The target is the SR1 protein from Bacillota. Its binding site combines hydrophobic and acidic side chains on strands with polar and charged residues in nearby loops. The binder is an antibody Fv.

Target sequence: MEANKKWLSIPMDTRKQLISNVFCSNCLDAVTIEDFIIVDHPSGVLLEGKCKDCGNKVARVVELEE

Starting design: VH: QVQLVQSGAEVKKPGSSVKVSCKASGYNFSDDDLHWVRQAPGQGLEWMGIIALAFGEIIYNQRFKGRVTITADESTSTAYMELSSLRSEDTAVYYCARLNFGSPERDYWGQGTLVTVSS VL: DIVMTQTPLSLSVTPGQPASISCRSSQSLVDNNGNSMTHWYLQKPGQSPQLLIYKGSNRLSGVPDRFSGSGSGTDFTLKISRVEAEDVGVYYCMQSLQSPYTFGQGTKLEIK

Structure prediction before any mutation:
């Protein structure tokens, strides 16, 4: 719940940009993350899910300065 | 004007290592990924790996089994590829390249670096 | 790894005549968005590779219109409608659908 609250504190337009700019090691490109969960991270939150294009596991750290 | 300028040719003995540099200019170094591709004499092209600077990610072709290390120094806009445990079949021209098929006008290759491995 | 197989491996052409190079992949190169992730490079003698065609059929700006790419799925073709002396070199198809990126063996084009 703590991680989800941190995530939802980010403006919706910014959240949309963040989920569509995740690196996929299989596609070797920026992709959209799907079916992701929000995990707590020392620098903010971590998105963990799958690549929309190939289904490979992907993750992104979202840094929050607070 | 974009430039990728690579270090000069090298002659190495089997079992040693080589580190090839690739200095970028004419664009923001962190904005594009850099790939390494090699070409043995009279042979085709072989992709070695990528450094995705904006994401802090490095992906290697598994064929090299940990013999390749790709690094970058953002303060000097320079990428490096180090190949260890050299064998004679590693004799090749090594290229750094911007490969971007979503923005294909950004496709640009360095001049290549000949590495010769001989006893 | 996706295997890219080019035919022929060598081509000798009289200037002004057409040339055709085939590339076959070991699996479909269409991504989930419908893009064909196949590209064509020319390496002229003594030079680095140059992109000609990207995503199957799109000509890079500055590439002469005598070059065309076609195909989908696993079969791709590069055509040169009228070969000129400056077209000499080795042509490579390449896939960027997935890691590792892989190239065909190359097709050497020579002038007869």
């Amino acid at each position: 719940m703590e991680a989800n609250k941190k995530w939802l504190s980010i403006p919706m337009d910014t959240r949309k940009q963040l989920i569509s700019n995740v690196f996929c090691s299989n596609c070797l490109d920026a992709v959209t993350i799907e079916d992701f969960i929000i995990v707590d991270h020392p620098s903010g939150v971590l998105l963990e899910g799958k690549c929309k294009d190939c289904g490979n596991k992907v993750a992104r750290v979202v840094e929050l300065e607070e | 004007q974009v430039q990728l300028v690579q270090s000069g040719a090298e002659v190495k003995k089997p079992g040693s290592s080589v580190k090839v540099s690739c200095k970028a200019s004419g664009y923001n170094f962190s904005d594009d990924d850099l790939h390494w591709v090699r070409q043995a004499p009279g042979q085709g092209l072989e992709w070695m790996g990528i450094i995705a600077l904006a994401f802090g990610e490095i992906i290697y072709n598994q064929r090299f089994k940990g013999r390749v290390t790709i690094t970058a120094d953002e303060s000097t806009s320079t990428a490096y590829m180090e190949l260890s445990s050299l064998r004679s079949e590693d004799t090749a021209v090594y290229y750094c390249a911007r490969l971007n098929f979503g923005s294909p006008e950004r496709d640009y290759w360095g001049q290549g670096t000949l590495v010769t491995v001989s006893s | 790894d996706i295997v890219m197989t080019q035919t022929p491996l060598s081509l000798s052409v009289t200037p002004g005549q057409p040339a055709s190079i085939s590339c076959r992949s070991s699996q479909s190169l269409v991504d989930n968005n419908g893009n064909s992730m196949t590209h064509w490079y020319l390496q002229k003698p003594g030079q680095s590779p140059q992109l000609l065609i990207y995503k199957g059929s799109n000509r890079l700006s500055g590439v002469p219109d005598r070059f065309s790419g076609s195909g989908s799925g696993t079969d791709f073709t590069l055509k040169i409608s009228r070969v000129e002396a400056e077209d000499v070199g080795v042509y490579y198809c390449m896939q960027s659908l997935q890691s590792p990126y892989t190239f065909g063996q190359g097709t050497k084009l020579e002038i007869k």

Binder residues carry H: (heavy chain) or L: (light chain) and are numbered sequentially along each chain; unprefixed residues belong to the target. Each trial is compared with the reference, the best design so far. All structures and outcomes come from computed predictions, not measurements.

## Trial 1

Problem: L:Ser96 grazes Cys27. How does L:S96K alter predicted recognition of the target?

Solution: Recognition worsens. No reliable pose emerges, but lysine may be too long for this spot in CDR-L3.

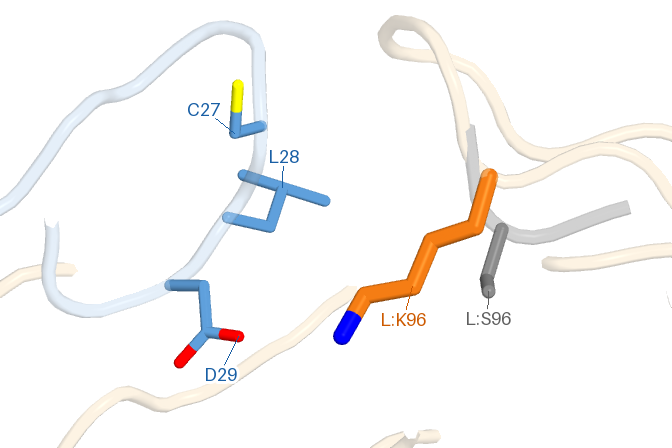
L:S96K near Cys27, Leu28 and Asp29, with the old side chain gray, the new one orange and target residues blue. The close-ups each come from a single predicted structure, whose polar contacts are dashed; the description keeps to bonds found in a majority of the models.

## Trial 2

Problem: L:Ser99, in CDR-L3, shares a backbone hydrogen bond with Asn26 and rests against it and Leu28. Is the L:S99N variant predicted to bind more strongly?

Solution: Yes, and it becomes the reference. Asparagine keeps those contacts and adds a hydrogen bond to the Ser25 backbone, probably because its amide reaches farther. Elsewhere, L:Asn33 gains contact with Lys52, while H:Ile59 loses Ser25.

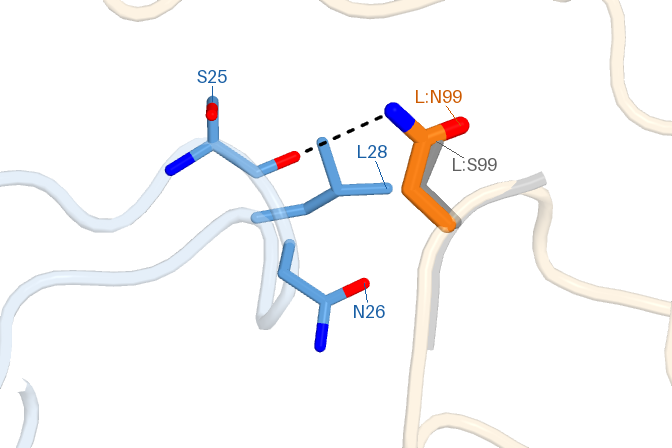
L:S99N with Ser25, Asn26 and Leu28.

## Trial 3

Problem: L:Tyr101, in CDR-L3, lies against Leu28 and hydrogen-bonds to the Cys27 backbone. Does L:Y101A give better predicted affinity than the reference has?

Solution: No, far poorer. The variant cannot be placed with confidence. Alanine lacks both the ring and the hydroxyl, so it presumably forfeits both interactions.

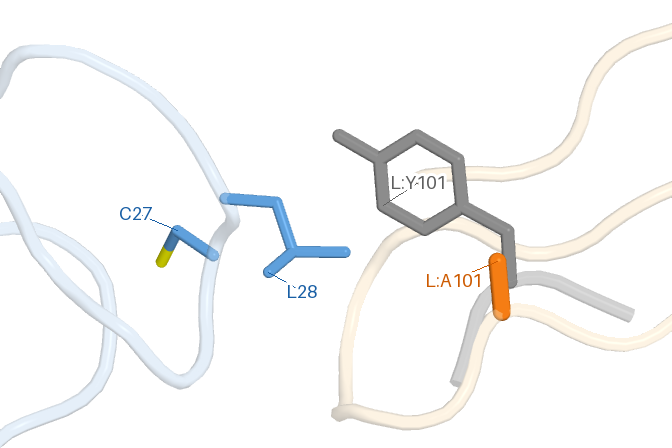
L:Y101A with Cys27 and Leu28.

## Trial 4

Problem: L:Leu97, in CDR-L3, brushes Asn26 and Cys27. How does L:L97N affect modelled recognition?

Solution: It is essentially unchanged, and the reference stays. Asparagine skims only Asn26, to which the L:Asn99 backbone gains a hydrogen bond. The leucine side chain apparently contributes little.

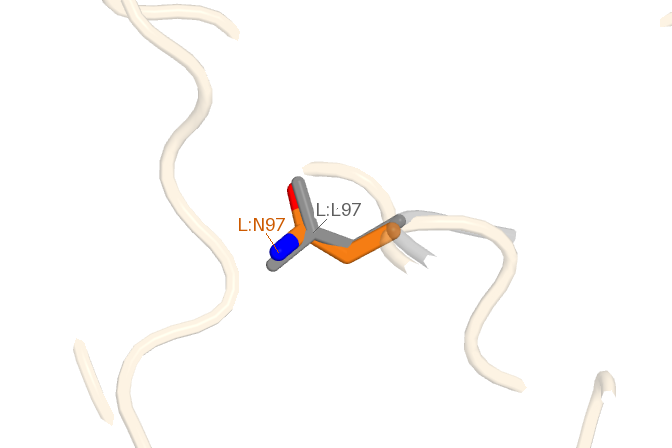
L:L97N, with no target residue close enough to draw.

## Trial 5

Problem: L:Asn99 hydrogen-bonds to the Ser25 and Asn26 backbones and contacts Leu28. Is the L:N99M variant expected to be a stronger binder?

Solution: No, a much weaker one, with no dependable pose. Methionine cannot reproduce the amide's hydrogen bond and may be too long for a site that accepts serine and asparagine.

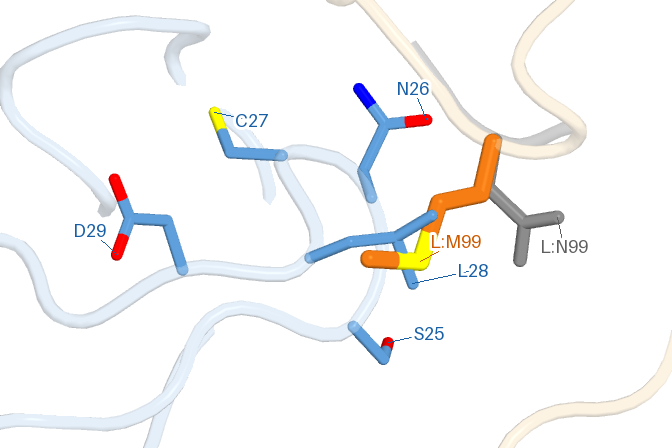
L:N99M laid onto the reference pose, beside Ser25 through Asp29.

## Trial 6

Problem: L:Ser96 makes only glancing contact with Cys27. Does L:S96W improve predicted affinity?

Solution: No, it is far poorer, and the pose is uncertain. Since lysine also loses here, the position probably has room only for a small side chain.

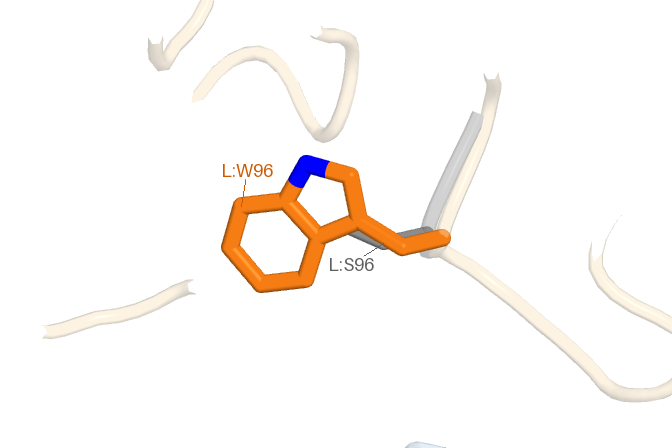
L:S96W laid onto the reference pose, with no target residue near enough to show.

## Trial 7

Problem: H:Asp33, in CDR-H1, sits close to the similarly charged Asp29. How does H:D33N change predicted recognition?

Solution: It improves greatly, and this variant becomes the reference. Asparagine only lightly touches Phe23, Leu28 and Asp29. The gain likely comes from removing charge repulsion while keeping nearly the same shape.

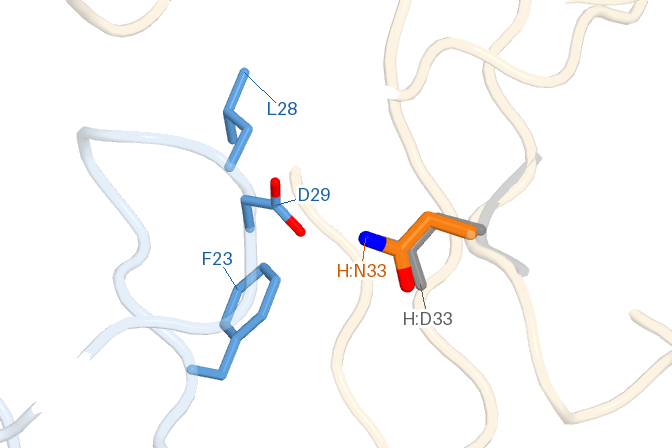
H:D33N with Phe23, Leu28 and Asp29.

## Trial 8

Problem: L:Asn33, in CDR-L1, leans on Lys52 and hydrogen-bonds to Asp53. Is the L:N33R variant modelled as a stronger binder?

Solution: No, a weaker one, although arginine keeps the Lys52 contact and forms a salt bridge with Asp53. Confining a long, positive side chain beside Lys52 may cost more than the bridge returns.

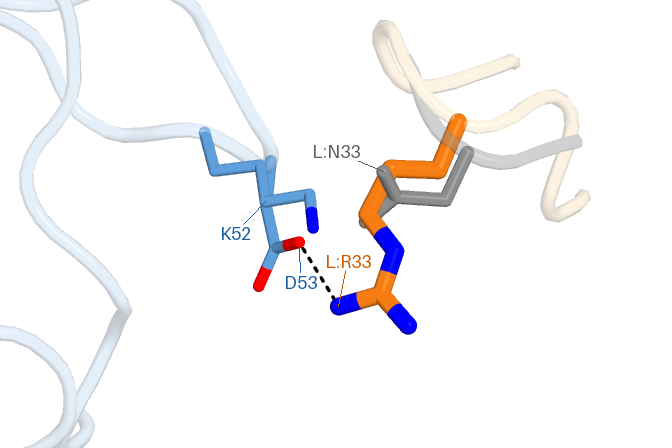
L:N33R with Lys52 and Asp53.

## Trial 9

Problem: L:Gln98, in CDR-L3, just reaches Asn26. Does L:Q98Y give better computed affinity than the reference has?

Solution: No, much poorer. Tyrosine touches Asn26 just as lightly, and L:Asn32 gains a hydrogen bond to the Lys52 backbone. These contacts do not explain the loss.

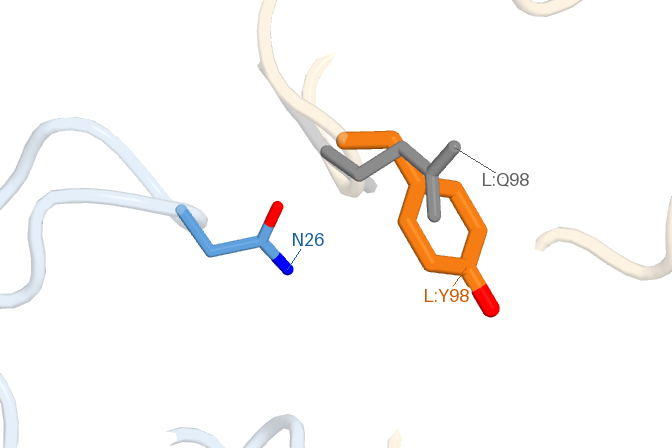
L:Q98Y with Asn26.

## Trial 10

Problem: L:Asp31, in CDR-L1, lies near Asp53, another negative charge. How does L:D31N alter predicted recognition?

Solution: Recognition improves, and the substitution joins the reference. Asparagine scarcely contacts Asp53, so relief of repulsion is again the likely reason.

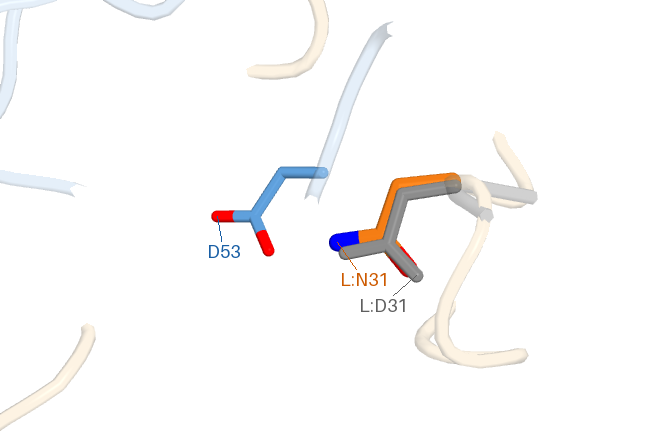
L:D31N with Asp53.

## Trial 11

Problem: H:Ala52, in CDR-H2, sits against Phe23. Is the H:A52M variant predicted to bind more strongly?

Solution: No, far more weakly. Methionine reaches Leu28 and Asp29 as well as Phe23, but its bulk may disturb the close fit that alanine allows.

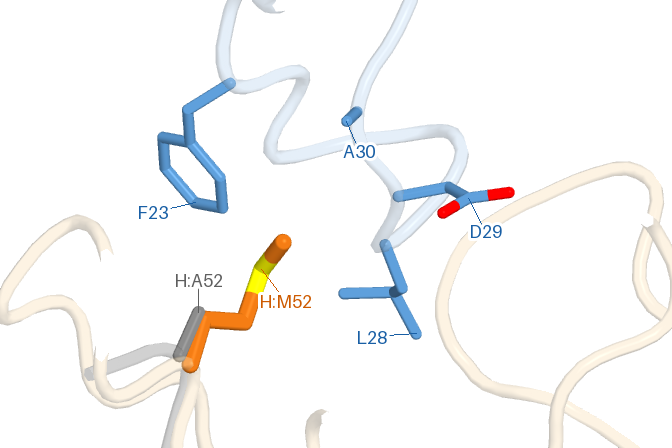
H:A52M with Phe23, Leu28, Asp29 and Ala30.

## Trial 12

Problem: L:Leu97 lightly contacts Asn26 and Cys27. Does L:L97V raise predicted affinity?

Solution: No, it is about equal, so leucine stays. Valine keeps both faint contacts, and the L:Asn99 backbone gains a hydrogen bond to Asn26. Shortening this side chain seems to sacrifice little packing.

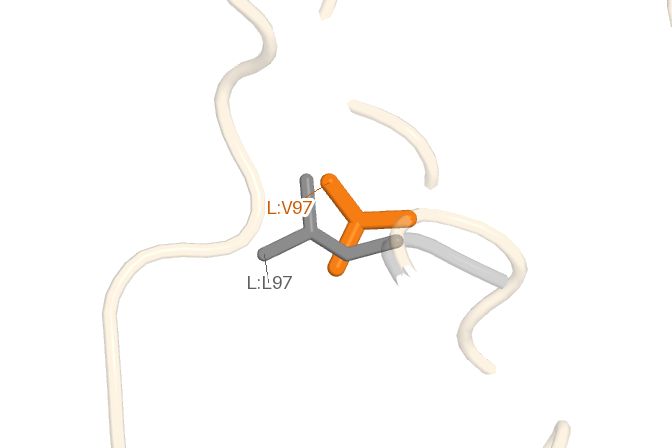
L:L97V, with no target residue within drawing range.

## Trial 13

Problem: L:Gln98 still grazes Asn26. How does L:Q98Y affect modelled recognition now that the reference carries L:D31N?

Solution: It again worsens sharply. Tyrosine remains at the edge of Asn26, while L:Asn32 gains a hydrogen bond to the Lys52 backbone and the L:Asn99 backbone gains one to Asn26. The contacts still offer no explanation.

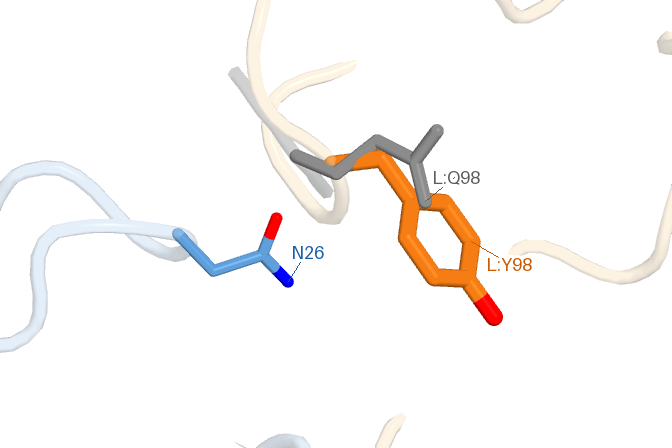
L:Q98Y beside Asn26.

## Trial 14

Problem: H:Ile59, in CDR-H2, nestles against Phe23 and Leu28. Is the H:I59Y variant expected to bind more strongly?

Solution: No, more weakly. Tyrosine keeps both contacts and adds Ser25, but its flat ring may fit this hydrophobic patch less well than branched isoleucine.

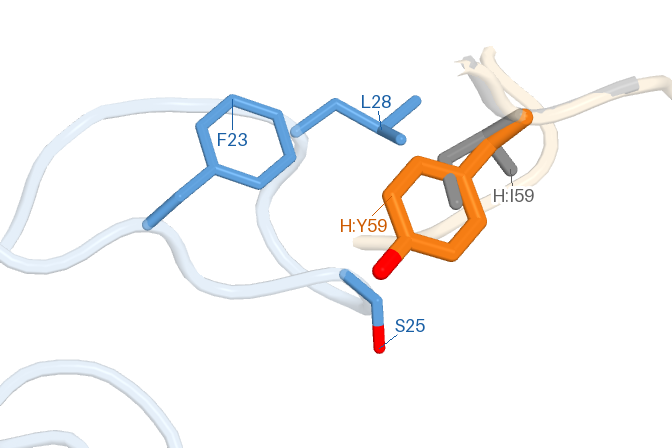
H:I59Y with Phe23, Ser25 and Leu28.

## Trial 15

Problem: L:Leu97 sits at the fringe of Asn26 and Cys27. Does L:L97Y give better predicted affinity than the reference has?

Solution: No, about equal, and the reference stands. Tyrosine makes the same slight contacts. With asparagine and valine also tolerated, this side chain probably lies largely outside the interface.

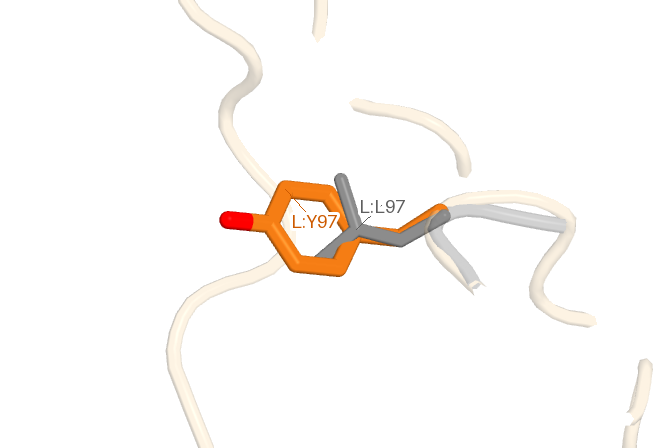
L:L97Y, with no target residue close enough to appear.

## Trial 16

Problem: H:Ala52 presses against Phe23. How does H:A52V alter predicted recognition?

Solution: It worsens greatly, and no trustworthy pose results. Taken with methionine, this suggests that even a little extra bulk crowds the site.

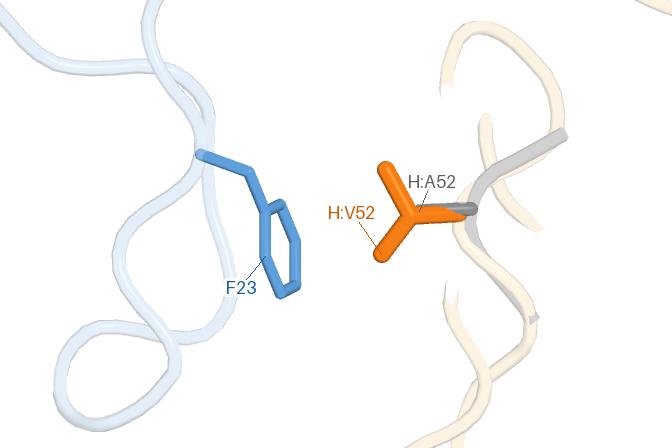
H:A52V laid onto the reference pose, beside Phe23.

## What the target wants

The best design carries H:D33N/L:D31N/L:S99N. It is predicted to bind far better than the starting design, with moderate confidence in the modelled interface.

Final design: VH: QVQLVQSGAEVKKPGSSVKVSCKASGYNFSDDNLHWVRQAPGQGLEWMGIIALAFGEIIYNQRFKGRVTITADESTSTAYMELSSLRSEDTAVYYCARLNFGSPERDYWGQGTLVTVSS VL: DIVMTQTPLSLSVTPGQPASISCRSSQSLVNNNGNSMTHWYLQKPGQSPQLLIYKGSNRLSGVPDRFSGSGSGTDFTLKISRVEAEDVGVYYCMQSLQNPYTFGQGTKLEIK

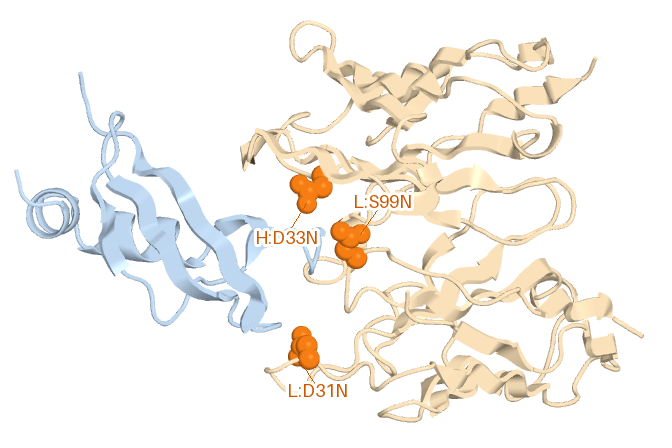
The whole final complex, with the target pale blue, the binder pale orange and the side chains of H:D33N/L:D31N/L:S99N as orange spheres.

The predictions favor close, mostly hydrophobic packing around Phe23 and Leu28. H:Ala52, H:Phe55, H:Glu57 and H:Ile59 meet Phe23, while H:Trp47, H:Ile50, H:Ile59 and L:Tyr101 meet Leu28. Of these, only H:Ala52, H:Ile59 and L:Tyr101 are varied, and each outperforms its replacements.

Around that core, they favor neutral polar groups. The L:Asn99 amide and L:Tyr101 hydroxyl bond to the target's backbone, and L:Asn32 and L:Asn33 engage the loop around Asp53. Asparagine is preferred to aspartate at H:33 and L:31, which face Asp29 and Asp53 respectively.

They disfavor larger side chains at H:52 and L:96, tyrosine at H:59 or L:98, methionine at L:99 and arginine at L:33, whereas L:97 accepts varied chemistry without benefit. Extra contacts alone do not ensure better predicted binding, while removing a like charge can help with almost no new contact.